The target was a DUF2577 domain-containing protein, possibly just one domain of it: MSLIDLIKTVAVKAVEATNPVNVLFGTVVSESPLAIQIHQRLKLTEEFLVVTEQAEQANLKGGDKVILLRVQGGQQFVVLDKVVK

The starting binder was a nanobody (VHH) of 124 residues: QVKLEESGGGLVQAGGSLRLSCAASERSLSRYNMAWFRQAPGAEREFVAVITPRRQSAYYADSVKGRFTISRDNAKVTVYLQMNNLKREDTAVYFCAVLRGPFYSEDPSEVEYWGQGTQVTVSS

Predicted starting complex, target first:
């Protein structure tokens, strides 16, 4: 591994440790209170979700797929909208 | 050193009620999802309920929904489980649990800290 390759690797890992903005997909597993499963074992609770007006108007139901944005730091997730495909 | 201390367990007749408490040793735990799990003899630990720190939104296993209520008092760093209309199937050791991050899980392997447990026995 060259010195340049090592520097690039350290830089990428440093950025990833900040939990940058990322796109996620999830499935609604509870409607009230809202919970969204993003992994087989991991469910986001309502307190950490920021629901857009558009997503609220979609009347999310169990089994619906949604698109999410992870906010920098990984402690808030924006529910953008229901995914119909 | 994190300690979770459960209390309120005991023997109760079917149809009766109990209230469990779990006091946490660290004030910082008031910021985390807190949960109850239970374990019947010869069974795996089973999720019961979870409550979020600020909004106190509660999520329940289907088997207890409508009969159990989880609540918390963040000033005392204490979580409660009010158990009503108890059935023989509710007999188990009940464990307080702490989950970190924005998640909860019904899988016991995702629990950060466990309490020692308190026995609940429901008789006919």
């Amino acid at each position: 591994m060259s010195l340049i390759d090592l520097i690039k690797t350290v830089a990428v890992k440093a950025v990833e440790a900040t939990n940058p903005v990322n796109v996620l997909f999830g499935t609604v597993v509870s409607e009230s209170p809202l919970a969204i499963q993003i992994h087989q074992r991991l469910k986001l609770t309502e307190e950490f979700l920021v629901v857009t007006e558009q997503a609220e108007q979609a009347n999310l139901k169990g089994g619906d797929k949604v698109i999410l944005l992870r906010v920098q730091g990984g402690q808030q997730f924006v529910v953008l909208d229901k995914v119909v495909k | 050193q994190v300690k979770l201390e459960e209390s309120g367990g005991g023997l109760v007749q079917a149809g009766g009620s109990l209230r469990l408490s779990c006091a946490a040793s660290e004030r910082s735990l008031s910021r985390y999802n807190m949960a109850w799990f239970r374990q019947a003899p010869g069974a795996e630990r089973e999720f019961v309920a979870v409550i979020t720190p600020r909004r106190q939104s509660a999520y329940y296993a289907d088997s207890v929904k409508g009969r159990f209520t989880i609540s918390r008092d963040n000033a005392k760093v204490t979580v409660y489980l009010q158990m009503n209309n108890l059935k023989r199937e509710d007999t188990a050791v009940y464990f307080c649990a702490v989950l970190r991050g924005p998640f909860y899980s019904e899988d016991p392997s995702e629990v950060e800290y466990w309490g020692q447990g308190t026995q609940v026995t429901v008789s006919s």

Residues are numbered sequentially along each chain, not by an antibody scheme. All structures and binding effects here are model predictions, and experiments might show something different.

The site centered on the target strand L42, K43 and L44, flanked by the loop residues R41 and T45 and followed by a helical stretch of E46, E47 and F48. The binder's CDR3 lay along the strand, with P102 and Y104 hydrogen bonding to the target backbone and with acidic side chains facing target R41 and K43. CDR2 covered target E46 and E47 and a neighboring patch around P33. Each variant was compared with the reference, the best design up to that point, which was initially the starting nanobody.

The first variant, Y to E at position 104, scored far below the reference. Binder Y104 had paired its backbone with target K43 while its ring rested against K43 and T45. The variant could not be placed reliably on the target. Glutamate might seem a natural partner for lysine, but its charge probably could not replace the ring's broad packing surface.

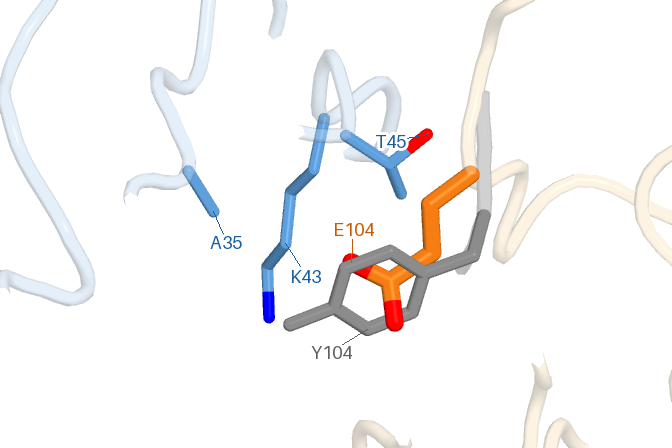
Y to E at position 104, with the old side chain in gray, the new one in orange, and target A35, K43 and T45 in blue. The close-ups each come from a single predicted structure, whose polar contacts are dashed; the description keeps to bonds found in a majority of the models.

With F to L at position 103, predicted binding was greatly reduced. Binder F103 had nestled among target I38, L42, K43 and L44, and no dependable complex emerged with leucine. Both side chains are hydrophobic, which suggests that this patch needed the size or flat shape of the ring.

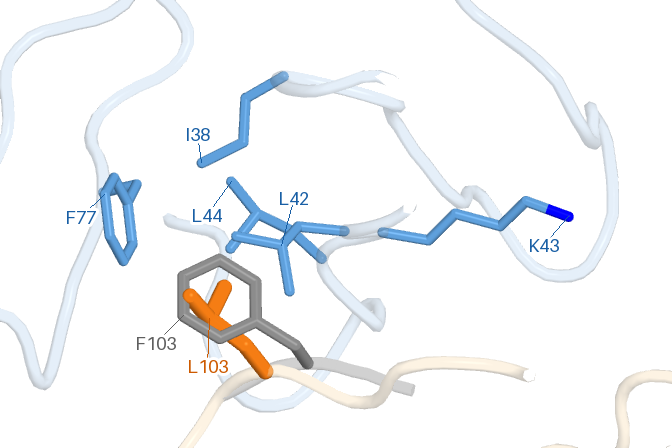
F to L at position 103, beside target I38, L42, K43, L44 and F77.

Combining F to H at position 103 with S to H at position 105 was computed to be strongly unfavorable. Binder S105 had hydrogen bonded to the backbone of target R41, near the patch covered by F103. The new arrangement was uncertain. A polar histidine ring may have suited that greasy patch poorly, or been too bulky in place of serine.

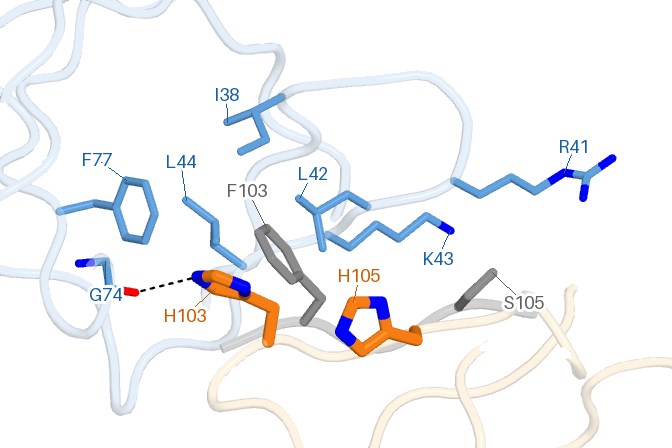
F to H at position 103 and S to H at position 105, near target I38, R41, L42 and L44.

P to M at position 102 came out far behind in the prediction. Binder P102 had touched target L44, F48 and F77 and shared a backbone hydrogen bond with T45. Methionine gave no well-defined binding mode. Proline restricts its own backbone, so it may have shaped CDR3 as well as filling a hydrophobic spot.

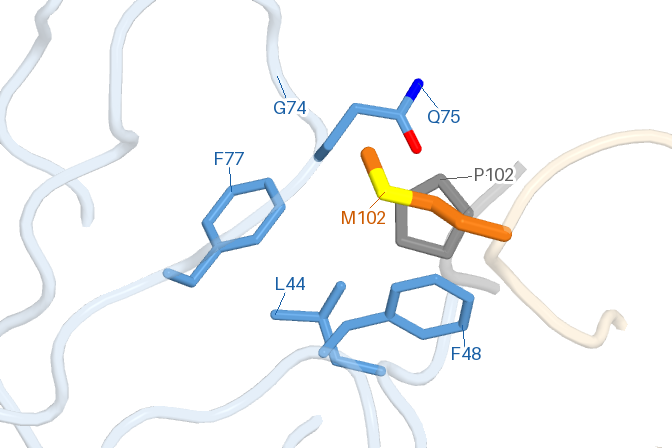
P to M at position 102, among target L44, F48, G74, Q75 and F77.

D to F at position 107 improved predicted binding. Binder D107 had formed a salt bridge with target R41; phenylalanine gave that up but still lay against the arginine. Elsewhere, binder P53 gained contact with target F48. An aromatic face can pair well with arginine's flat, charged group, and may have been worth more than a salt bridge competing with water. This variant became the reference.

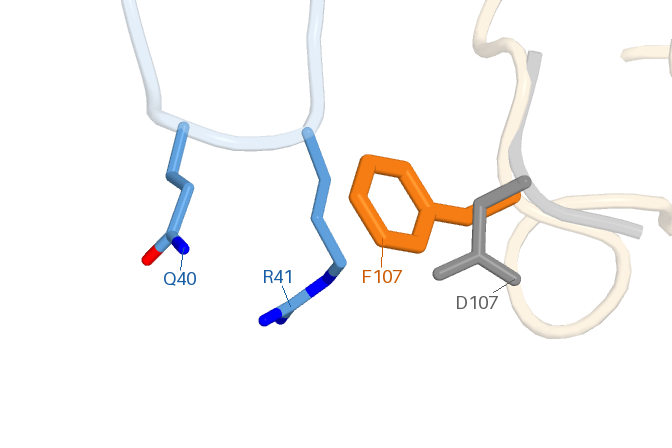
D to F at position 107, next to target Q40 and R41.

The variant with P to F at position 102 scored far below the new reference. Where proline had fitted against target L44, F48 and F77, phenylalanine yielded no trustworthy placement. As with methionine, extra hydrophobic surface apparently could not stand in for a compact, rigid residue.

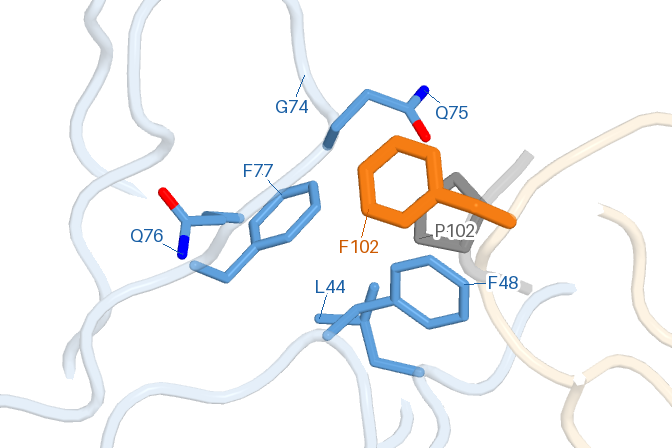
P to F at position 102, laid onto the earlier design's pose near target L44, F48 and F77.

Y to H at position 59, together with F to L at position 107, sharply reduced predicted binding. Binder Y59 in CDR2 had spanned target S30, P33, L34, A35 and T45, hydrogen bonding to the backbones of L34 and E46, while F107 had covered R41. The new contacts could not be established. Histidine's shorter reach and leucine's lack of a ring were both plausible causes.

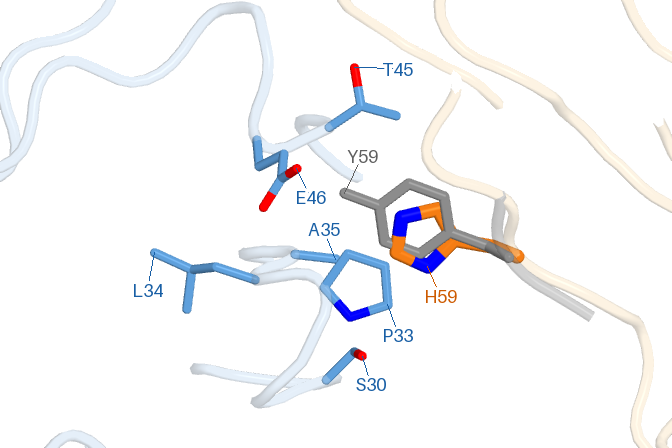
Y to H at position 59, with target S30, P33, L34, A35, T45 and E46.

P to E at position 53 was computed to be highly unfavorable. This CDR2 proline had leaned on target E47 and F48, and the variant found no convincing position on the target. Losing that packing, or bringing a negative charge near E47, could have been costly in this background.

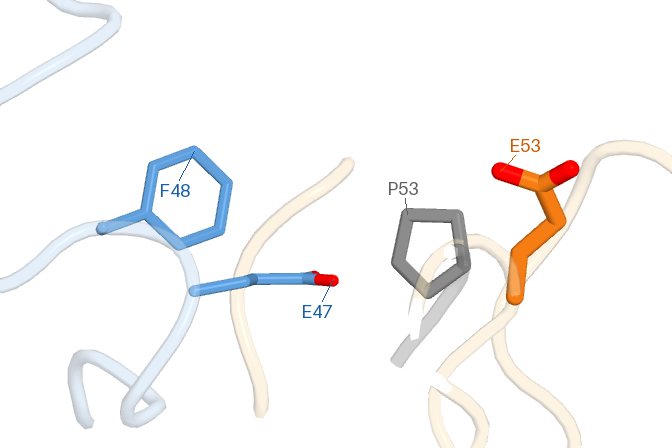
P to E at position 53, beside target E47 and F48.

P to E at position 53, this time with G to P at position 101, came out ahead in the prediction. Binder E53 only grazed target E47, but P101 in CDR3 settled against F48, which glycine had hardly reached. Binder R54 and R55 lost their backbone hydrogen bonds to E47, and P102 lost contact with F77. Since E53 alone had fared badly against the same reference, the rescue pointed to P101, perhaps through added packing and a stiffer loop. Whether E53 was useful alongside it remained unknown. Both substitutions were carried forward.

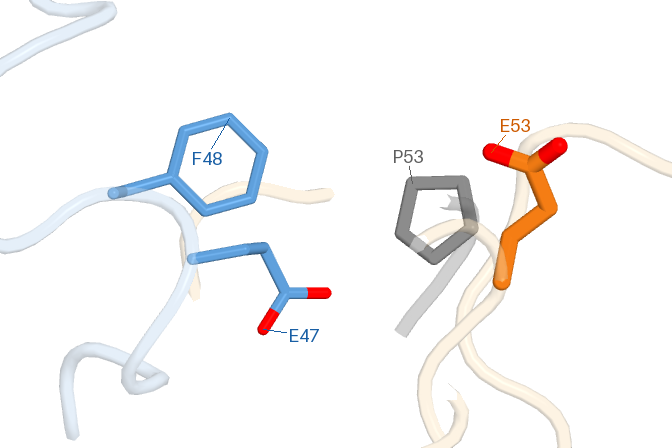
P to E at position 53 in the double variant, with target E47 and F48.

Y to W at position 59 scored far below this reference. Tyrosine had combined packing around target P33 with hydrogen bonds to the target backbone, whereas tryptophan left the complex poorly defined. Its larger ring lacks a hydroxyl and probably could not reproduce that fit.

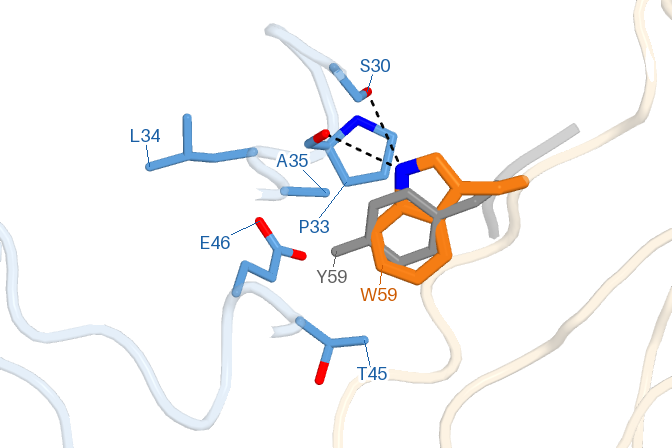
Y to W at position 59, near target S30, P33, L34, A35, T45 and E46.

Predicted binding was much reduced by P to T at position 102 with Y to Q at position 104. The original residues had made backbone hydrogen bonds to target T45 and K43, respectively, and the variant had no reliable docking geometry. Backbone bonds can in principle survive a substitution, but these side chains may have been what held them in register.

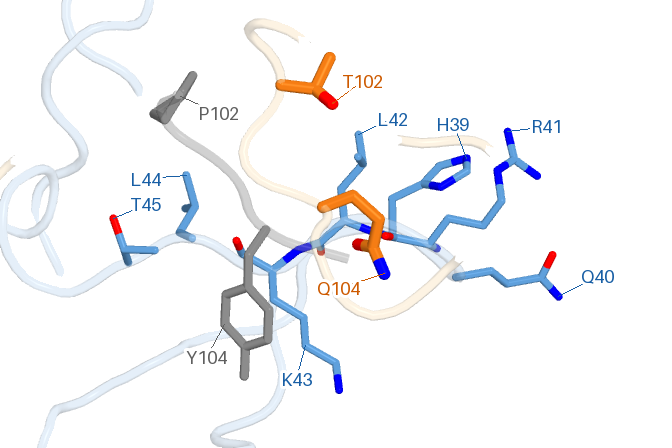
P to T at position 102 and Y to Q at position 104, laid onto the earlier design's pose along target H39 to T45.

P to Y at position 101 with S to Y at position 105 came out far behind in the prediction. Binder P101 had rested on target F48, and S105 had bonded to the R41 backbone. Where the tyrosines would sit was unclear; either might have crowded the interface, and removing proline might have loosened the loop.

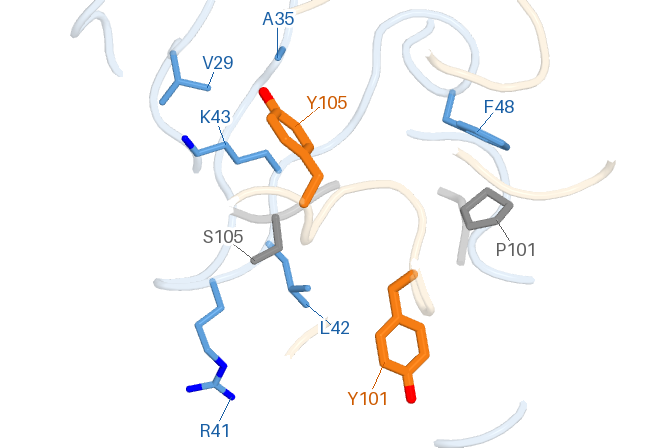
P to Y at position 101 and S to Y at position 105, laid onto the earlier design's pose near target R41, K43 and F48.

R to K at position 55 with L to Q at position 99 was computed to be favorable. Binder K55 touched target E46 and E47 just as arginine had, keeping a positive charge beside them. Neither residue at position 99, in CDR3, made lasting contact with the target. The contacts did not explain the gain, and neither substitution could be credited alone. Both entered the reference.

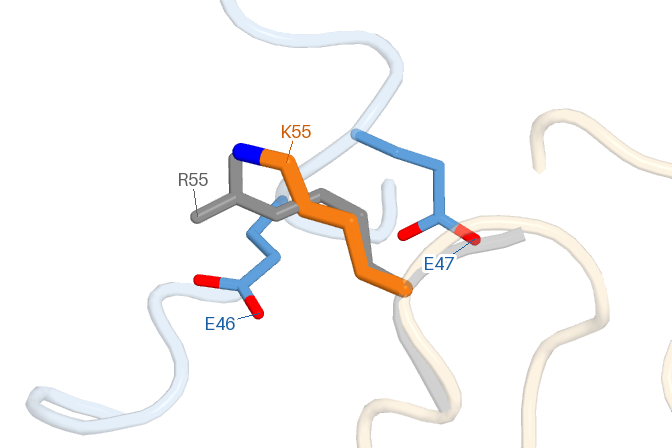
R to K at position 55, beside target E46 and E47.

A variant pairing Y to S at position 59 with F to L at position 103 scored far below the reference. It removed the rings covering the target's P33 and L42 patches, and no credible complex resulted. Leucine had already been unfavorable alone, and serine was probably too short to do tyrosine's job.

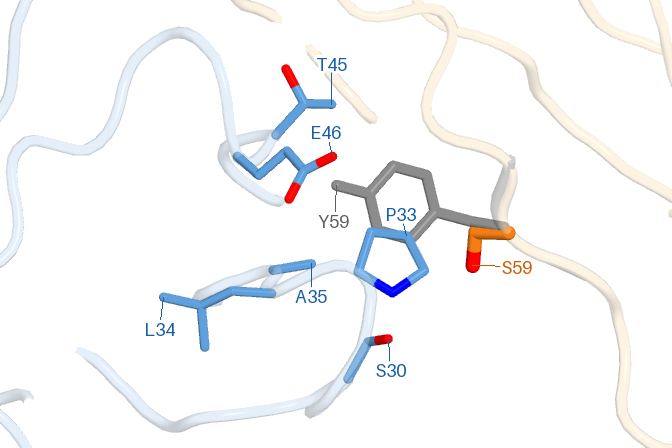
Y to S at position 59, laid onto the earlier design's pose near target P33, L34, A35 and E46.

N to I at position 33 with P to L at position 102 greatly reduced predicted binding. Binder position 33, in CDR1, only brushed target T45 before and after. L102 touched target L44, F48 and F77, as proline did in this reference, but the backbone hydrogen bond to T45 disappeared, as did the contact between binder P101 and F48. This supported the idea that proline set the loop's geometry, although an effect of I33 could not be excluded.

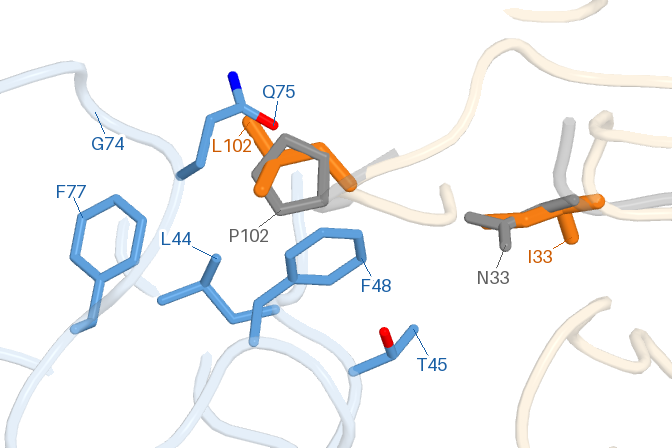
P to L at position 102 and N to I at position 33, with target L44, T45, F48 and F77.

With E to D at position 106 and F to H at position 107, predicted binding was essentially unchanged. Binder D106 kept the salt bridge to target K43, and H107 lay against R41 as phenylalanine had. A shorter acid and a different flat ring seemed to be tolerated together. The reference stayed as it was.

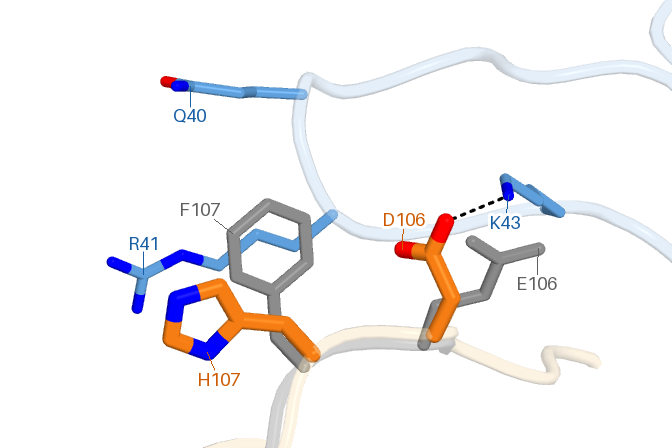
E to D at position 106 and F to H at position 107, near target Q40, R41 and K43.

N to D at position 33 with F to L at position 103 was computed to be very unfavorable. Binder N33 had scarcely met target T45, whereas F103 had covered the patch around I38 and L44. The variant's placement was unresolved. Given its earlier result alone, leucine was probably enough to explain the loss.

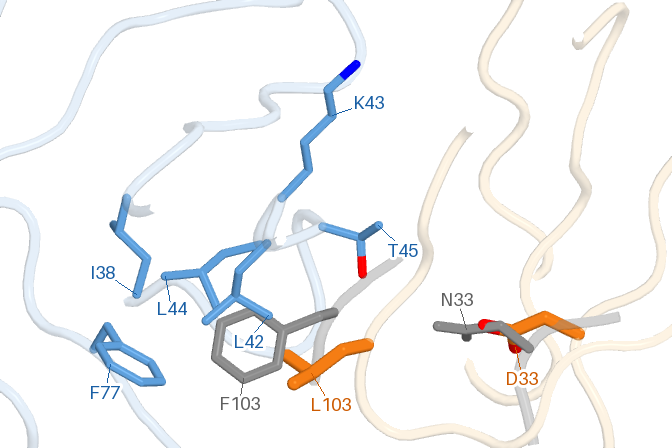
F to L at position 103 and N to D at position 33, with target I38, L42, L44 and T45.

Y to Q at position 104 with S to G at position 105 came out far behind in the prediction. The substitutions removed the ring lying on target K43 and T45 and the hydroxyl bonded to the R41 backbone. No new contacts could be assigned with confidence, but lost packing and a more flexible loop may both have contributed.

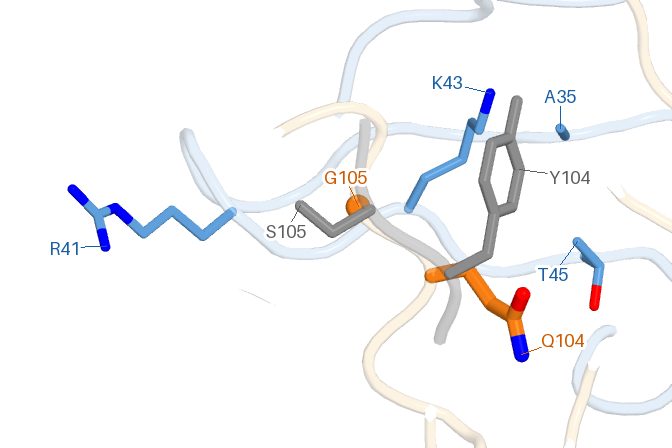
Y to Q at position 104 and S to G at position 105, beside target A35, R41, K43 and T45.

R to E at position 54 with Y to F at position 59 scored far below the reference. Binder E54 still touched target E47, now pairing like charges. F59 kept most of tyrosine's packing but lost contact with L34 and the hydrogen bonds to the L34 and E46 backbones. Binder S57 and K55 also let go of E46, although K55 gained a backbone hydrogen bond to E47. The missing hydroxyl, charge repulsion or both could have been responsible.

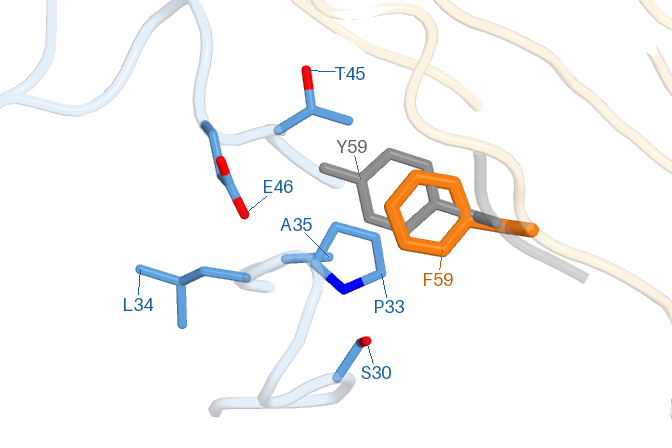
Y to F at position 59, among target S30, P33, L34, A35, T45 and E46.

The best design overall carried P to E at position 53, R to K at position 55, L to Q at position 99, G to P at position 101 and D to F at position 107. It scored far above the starting nanobody, and its interface was predicted with confidence.

Its sequence was: QVKLEESGGGLVQAGGSLRLSCAASERSLSRYNMAWFRQAPGAEREFVAVITERKQSAYYADSVKGRFTISRDNAKVTVYLQMNNLKREDTAVYFCAVQRPPFYSEFPSEVEYWGQGTQVTVSS

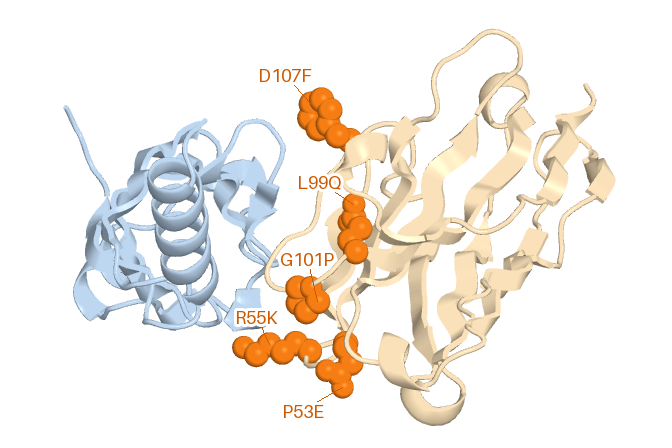
The final complex, with the target in pale blue, the binder in pale orange, and side chains that differ from the start as orange spheres.

Against this target, the predictions favored a CDR3 shaped to follow the strand from L42 to L44. On the binder, that meant proline at 101 against target F48, proline at 102 against L44, F48 and F77, phenylalanine at 103 on the patch around I38, and tyrosine at 104 over K43 and T45. A small hydrogen-bonding serine stayed at 105, though it was never changed alone. An acid at 106 suited target K43, and a flat ring at 107 was preferred to aspartate against R41, with some latitude at both positions.

In CDR2, the predictions favored tyrosine at 59, with its ring on the target's P33 patch and its hydroxyl available to the backbone. Binder T52 and S57 supplied hydrogen bonds to target E47 and E46, and basic residues at 54 and 55 lay beside those acids, although none of these was tested alone. The changes to avoid were replacing P102, even with another hydrophobic residue, exchanging the aromatic side chains at 59, 103 or 104, even for close relatives at the first two, and introducing glutamate at 53 without proline at 101.